# Shaping a nanobody against a bacterial CENP-V/GFA domain

Our target was a bacterial CENP-V/GFA domain-containing protein: MQNGSCLCGAVAFTIDGELSQPSACHCGQCRKQSGHVWSSTWTHQDHLSFTASDTLTWFRASDTARRGFCRSCGSFLFWQHNDEDTISISMGALSEPTGLTLSKHIFVADKGDYYDITDDLPQRAQ

Our starting binder was a nanobody: QVQLVESGGGLVRTGGSLRLSCAASGSIFDESIVKWYRQAPGLQREWIATIGRFGRTTYASSVEGRFTGSRENEETVYLYLNNLEPEDTAVYYCEVILMFGDRTYWGQGTQVTVSS

Structure prediction before any mutation:
């Protein structure tokens, strides 16, 4: 069982199930919403249970996907495709210890110019 | 730039089978959503299958039980077409939906023709 929350605690949740190895996304939307590279894990949505969710707000980033955040503190928490029963969850929202380790970089073709990737993890252009 | 190539189409008799492939360079199918569509002459494009990130597959009722989608490696996704009927004649397309980047890619299509 893993716990998580936004910064202010007004969105709080538990995860009871397997979590994927996290990836770091360098795409423009993820960088704009998180302030830098967004690292996330994912699981089936039925593994996720909210203990508080009144401030959870969804931004429709496209016709096919939405991004969940806390409207009180601004924390970017979730990404979900409309046609999927999985949900992506911000690694920064999880209570430690997570038991997970960053496994790859994605959307490196959209990487910002202000930093370098200095680890030896696999990189995908997208 | 990502390029998707569908292949495996052709002419087959009623009751026959084909395996369609959707291939791309790089490992873009890892954690992607892949959908298959078809378009018969004079008709609207029809969704037929979705292969999700966990490999969960869903099908349109018109093909359920006959078609099977499969994610077999990071560079290729398949659609197995079994017990084909003349009504399955169409150009078949794959769509790859990448996570987070609001990016989707289509191939150019592969023709399937089912003769009686």
């Amino acid at each position: 069982m893993q716990n998580g929350s936004c910064l202010c605690g007004a969105v709080a949740f538990t995860i009871d199930g397997e979590l994927s190895q996290p990836s770091a996304c360098h795409c423009g939307q993820c960088r704009k919403q998180s302030g830098h590279v967004w690292s996330s894990t994912w699981t089936h949505q039925d593994h996720l249970s909210f203990t508080a969710s009144d401030t959870l707000t969804w931004f429709r980033a496209s016709d096919t996907a939405r991004r969940g955040f806390c409207r009180s503190c601004g924390s970017f928490l979730f990404w979900q495709h409309n046609d999927e029963d999985t949900i992506s969850i911000s690694m920064g929202a999880l209570s430690e210890p997570t038991g997970l380790t960053l496994s790859k970089h994605i959307f490196v073709a959209d990487k910002g110019d202000y930093y370098d990737i200095t680890d030896d993890l696999p990189q995908r252009a997208q | 730039q990502v390029q998707l190539v569908e292949s495996g189409g052709g002419l087959v008799r009623t009751g026959g089978s084909l395996r369609l492939s959707c291939a791309a360079s790089g490992s873009i199918f890892d954690e992607s959503i892949v959908k298959w569509y078809r378009q018969a002459p004079g008709l609207q494009r029809e969704w037929i299958a979705t292969i999700g990130r966990f490999g969960r597959t869903t099908y349109a009722s018109s093909v359920e039980g006959r078609f099977t989608g499969s994610r077999e490696n990071e560079e290729t996704v398949y659609l197995y077409l079994n017990n084909l009927e003349p009504e399955d004649t169409a150009v078949y397309y794959c769509e790859v939906i990448l996570m987070f980047g609001d990016r989707t890619y289509w191939g150019q299509g592969t023709q399937v023709t089912v003769s009686s």

Numbering runs sequentially along each chain, without an antibody scheme. Every structure and effect here came from computational prediction rather than measurement.

Let's look at the site. At its centre, F100 of the binder's CDR3 loop nestled among target C25, C30, W38, W79, S88 and I106. On one side, CDR1 met the target's basic K104 and R124. On another, CDR2 lay against target W42 and an acidic target loop, D83, E84 and D85. Each variant was built on the running best, initially this starting design.

## The rim around target S62 and R124

The first variant combined I28->M, G52->L, D102->N and Y105->D, and was predicted to be strongly affinity-reducing. Binder I28 and G52 had only grazed the target, while D102 and Y105 had hydrogen-bonded to target S62 and Q126. The variant could not be placed reliably, so contacts could not tell us which change mattered.

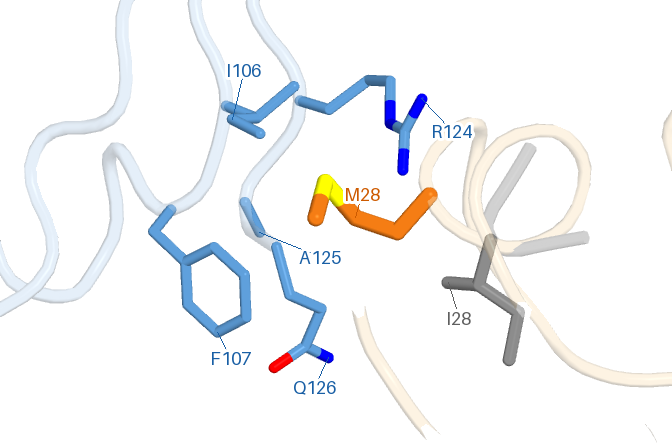
I28->M, laid onto the earlier design's pose, with the old side chain gray, the new one orange, and target residues including I106, F107 and R124 blue. The close-ups each come from a single predicted structure, whose polar contacts are dashed; a bond that most other predictions lack is treated as absent in the text.

With I33->T and D102->Q, predicted binding appeared diminished. Binder I33 had rested against target H81 and E84, and threonine offered less hydrocarbon, while glutamine removed the charge at 102. Either could have mattered, but no dependable pose emerged.

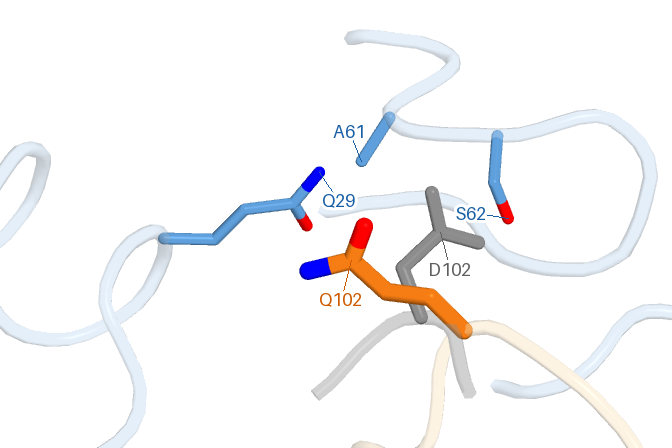
D102->Q beside target Q29, A61 and S62.

In terms of modelled binding, S27->D left the binder on par with the running best. Both side chains merely brushed target R124, so the added negative charge found no salt bridge there. Serine stayed.

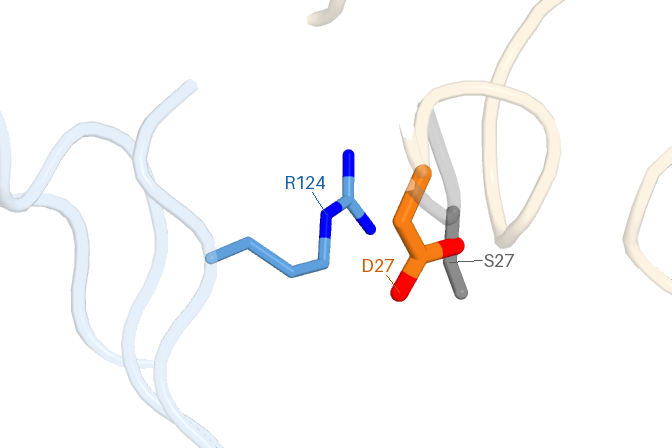
S27->D beside target R124.

Versus the running best, D102->L alone was predicted to bind worse. Leucine could not reproduce aspartate's side-chain hydrogen bond to target S62, and the binder's placement became uncertain. All three variants replacing D102 had now lost ground, suggesting that a short, acidic side chain suited this polar edge, though only this one isolated the position.

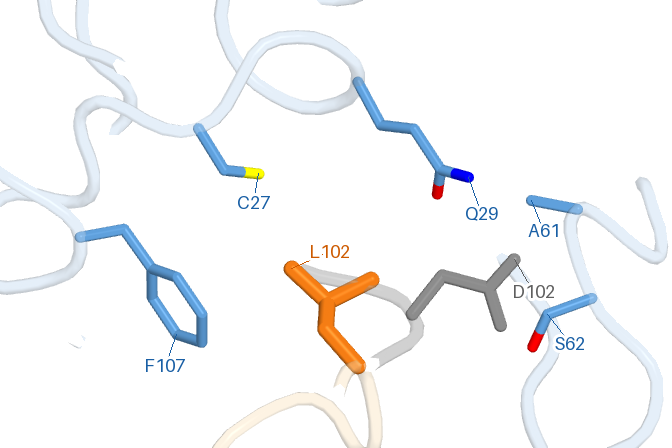
D102->L near target Q29, S62 and F107.

## The tryptophans and the acidic loop

Next came M99->F, classed by the prediction as affinity-enhancing. Methionine had leaned on target W79; phenylalanine kept that contact and also reached target H81 and E84. The broad, rigid ring plausibly covered this partly aromatic surface better. Some CDR1 contacts shifted too, with binder E31 leaving target W42. This became the running best.

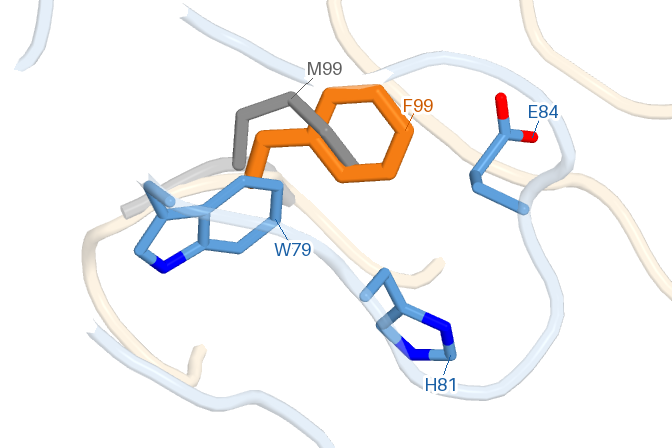
M99->F with target W79, H81 and E84.

In the presence of E31->Y and R53->I, computed binding appeared greatly diminished. Tyrosine gave up a salt bridge to target K104 but lay against target S23, W42, K104 and I106. Binder R53 had rested on target W42 and hydrogen-bonded to E84, T86 and S88, whereas isoleucine held no consistent contact. Losing that network seemed the likelier cause, although the two changes were not separated.

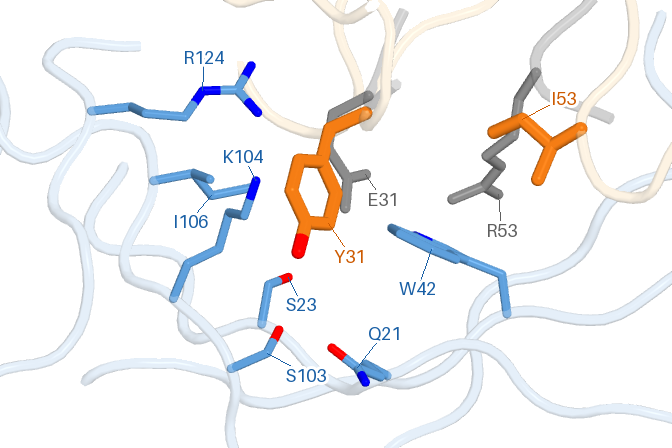
E31->Y and R53->I, with target S23, W42, K104 and I106.

As for binding the target, G52->T was predicted to match the running best. Glycine had hardly reached target E84, while threonine touched E84 and D85 and hydrogen-bonded to the latter. There was evidently room for a small side chain, but the extra contacts brought no clear benefit, and the variant was set aside.

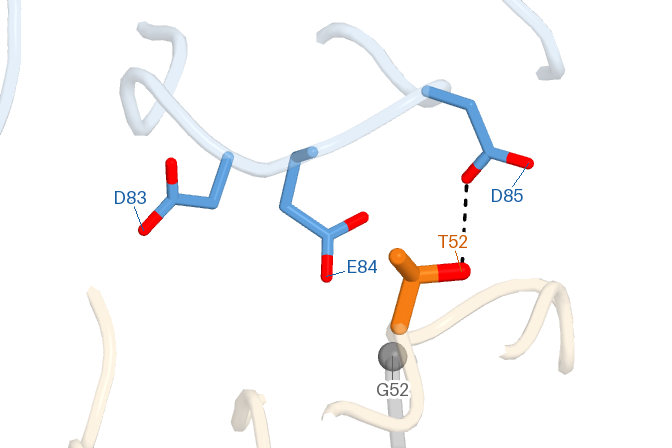
G52->T beside target D83, E84 and D85.

Against the running best, I33->R with D102->L was expected to bind far worse. Binder I33 had contacted target H81, D83 and E84, and D102 had by now bonded to both target Q29 and S62. You might expect arginine to suit an acidic loop, but it did not rescue the leucine change. Without a trustworthy pose, its own effect remained unclear.

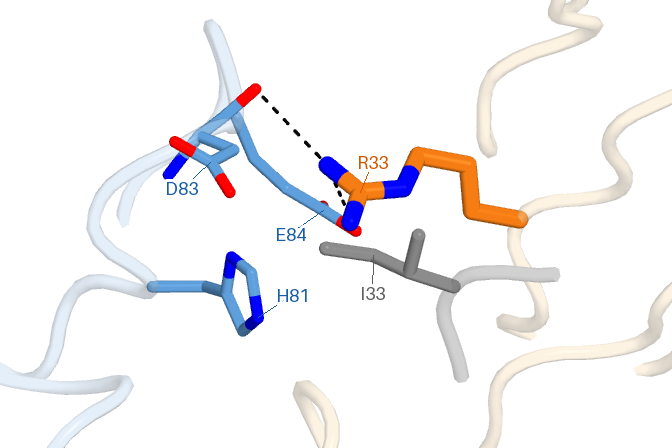
I33->R near target H81, D83 and E84.

The pair I33->V and F54->S was classed as affinity-enhancing in the prediction. Both side chains shrank. Valine only skimmed target H81 and E84, and serine kept contact with target W42 while letting go of T86. Meanwhile, binder R56 regained a salt bridge to target D85. Perhaps less bulk let CDR2 settle against the acidic loop, though the contacts did not fully explain the gain. Both changes were carried forward.

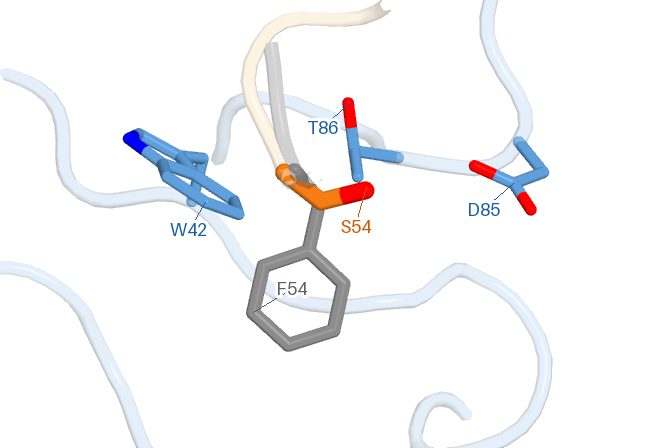
F54->S with target W42, D85 and T86.

## The target's tail and the central strands

With E31->Y and R56->K present, modelled binding appeared essentially unaffected. Binder E31 was by now only loosely engaged, whereas tyrosine lay against target K104, I106, F107 and Q126 and hydrogen-bonded to the Q126 backbone. Lysine stayed beside target D85 but lost the salt bridge. A gain and a loss may have cancelled, and the running best stood.

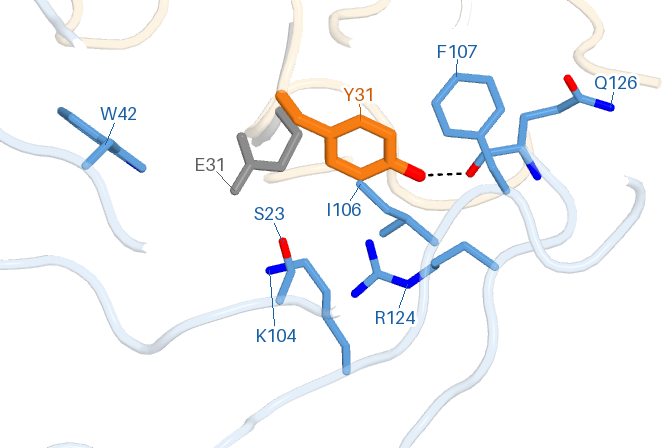
E31->Y among target K104, I106, F107 and Q126.

For predicted binding, E31->Y with F99->L made the binder inferior to the running best. Tyrosine sat much as it just had. Leucine retained target W79 and H81 but no longer reached E84, and neighbouring binder F100 lost its backbone hydrogen bond to target R67. Together with the methionine comparison, this suggested a preference for an aromatic ring at 99.

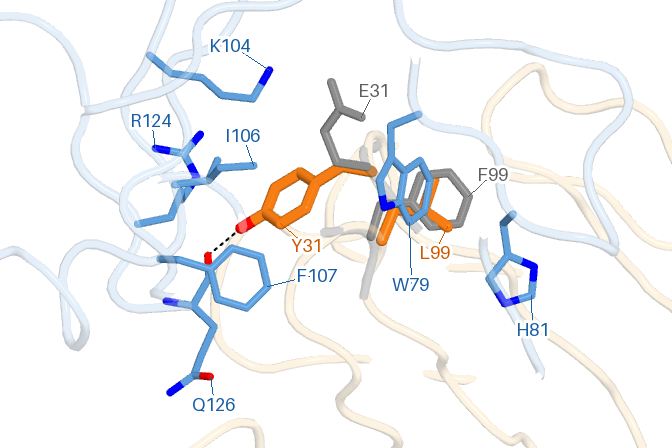
E31->Y and F99->L, with target W79, H81, F107 and Q126.

Compared with the running best, R53->W was computed to bind worse. Tryptophan preserved the contact with target W42 and the backbone hydrogen bond to E84, but dropped the bonds to target T86 and S88. Notice that this was a single change. It suggested that arginine's long reach and polar tip supplied something bulk alone could not.

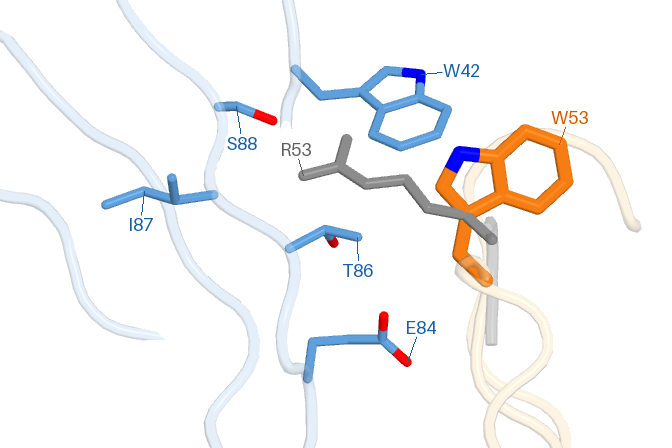
R53->W near target W42, E84, T86 and S88.

## Around target H81 and F107

The combination of E31->Y, G52->T, I97->E and G101->N was predicted to be affinity-enhancing. Three lightly engaged positions gained firmer contacts. Binder Y31 lay against target I106, F107, R124 and Q126; binder T52 met target E84; and binder N101 touched target C27 and F107, with a backbone hydrogen bond to Q29.

Glutamate at 97 added a hydrogen bond to target H81, which isoleucine had simply rested against. The gain came despite that glutamate's closeness to the like charge of target D83, and despite binder R103 losing its salt bridge to target D110. No single change could claim the credit, and all four entered the running best.

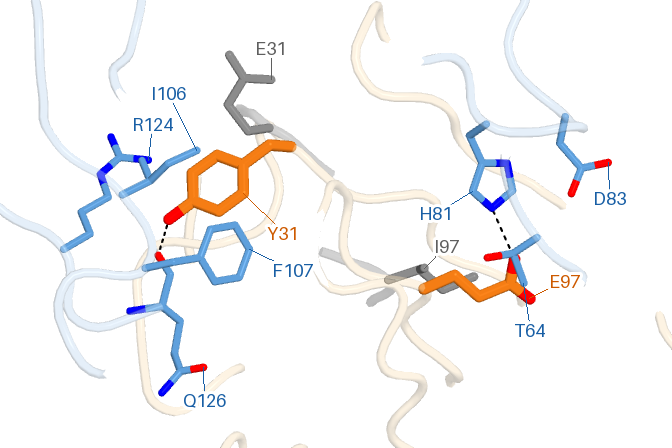
E31->Y and I97->E, with target H81, D83, F107 and Q126.

In the presence of V33->G, R53->E, E97->D and F100->S, predicted binding appeared sharply diminished. Glycine removed a side chain that had met target H81 and E84, and aspartate shortened the one bonded to H81. Glutamate reversed the charge at 53 beside the acidic loop, while serine removed the ring from the central pocket. Those last two looked especially costly, but no reliable pose was available to apportion the loss.

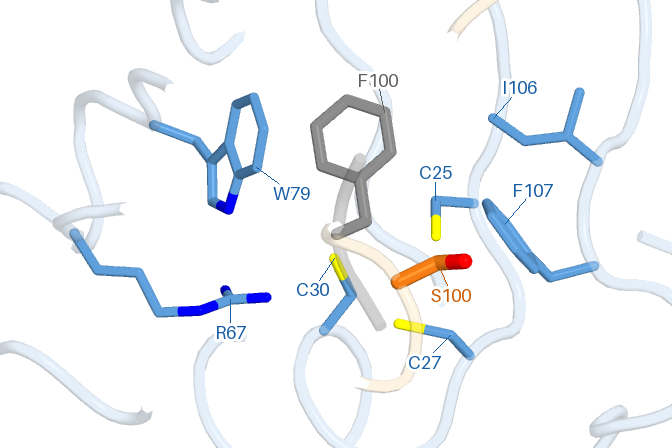
F100->S, laid onto the earlier design's pose, among target C25, C30, W79 and I106.

In terms of expected binding, D30->Q with E97->L left the binder far inferior to the running best. Binder D30 had formed salt bridges with target K104 and R124; glutamine still touched and hydrogen-bonded to R124 but made neither bridge. Leucine lost the hydrogen bond to target H81, and binder Y31 came away from target Q126. New salt bridges elsewhere did not compensate, suggesting that at least one of the two acidic groups mattered considerably.

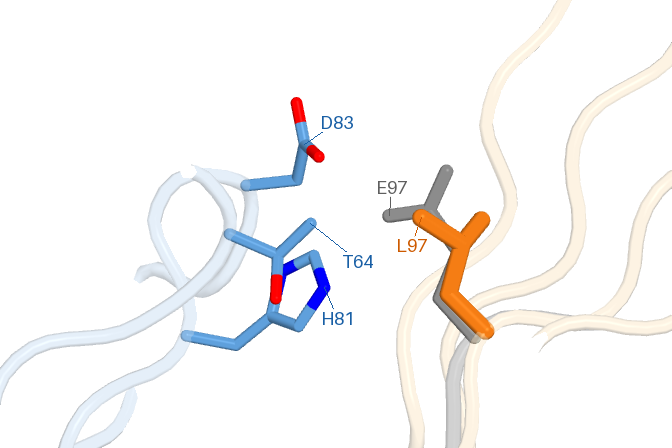
E97->L near target T64, H81 and D83.

## The whole interface

The best design overall carried E31->Y, I33->V, G52->T, F54->S, I97->E, M99->F and G101->N. It was predicted to bind far better than the start, with a confidently modelled interface.

Its sequence was: QVQLVESGGGLVRTGGSLRLSCAASGSIFDYSVVKWYRQAPGLQREWIATITRSGRTTYASSVEGRFTGSRENEETVYLYLNNLEPEDTAVYYCEVELFFNDRTYWGQGTQVTVSS

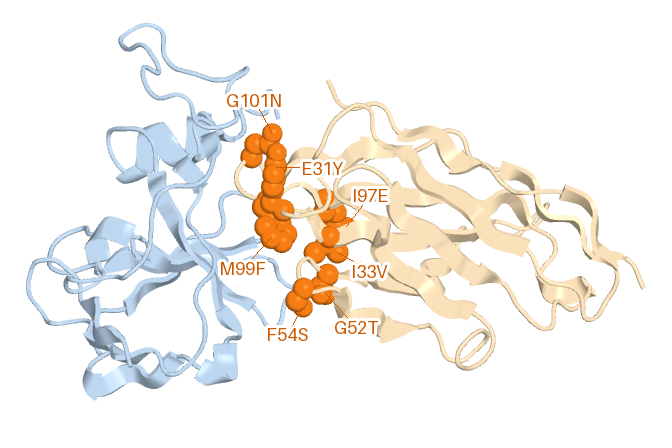
The final complex, with the target pale blue, the binder pale orange, and side chains that differ from the start as orange spheres.

So what did this target want? At the centre, the predictions favored two aromatic binder residues: F99 across target W79, H81 and E84, and F100 in the hydrophobic pocket, although F100 was never changed alone. Around them, they favored well-placed polar groups, most clearly binder R53 reaching target T86 and S88, and binder D102 beside target S62.

With support only from combined changes, they also favored binder D30 against target K104 and R124, binder E97 at target H81, and binder Y31 along the target's tail, alongside compact side chains at binder positions 33 and 54.

The things to avoid, by these predictions, were trading the charged anchors for hydrophobic side chains and giving up the ring at 99. Extra contacts alone did not guarantee better predicted binding; the chemistry of each side chain had to suit its own patch of the target.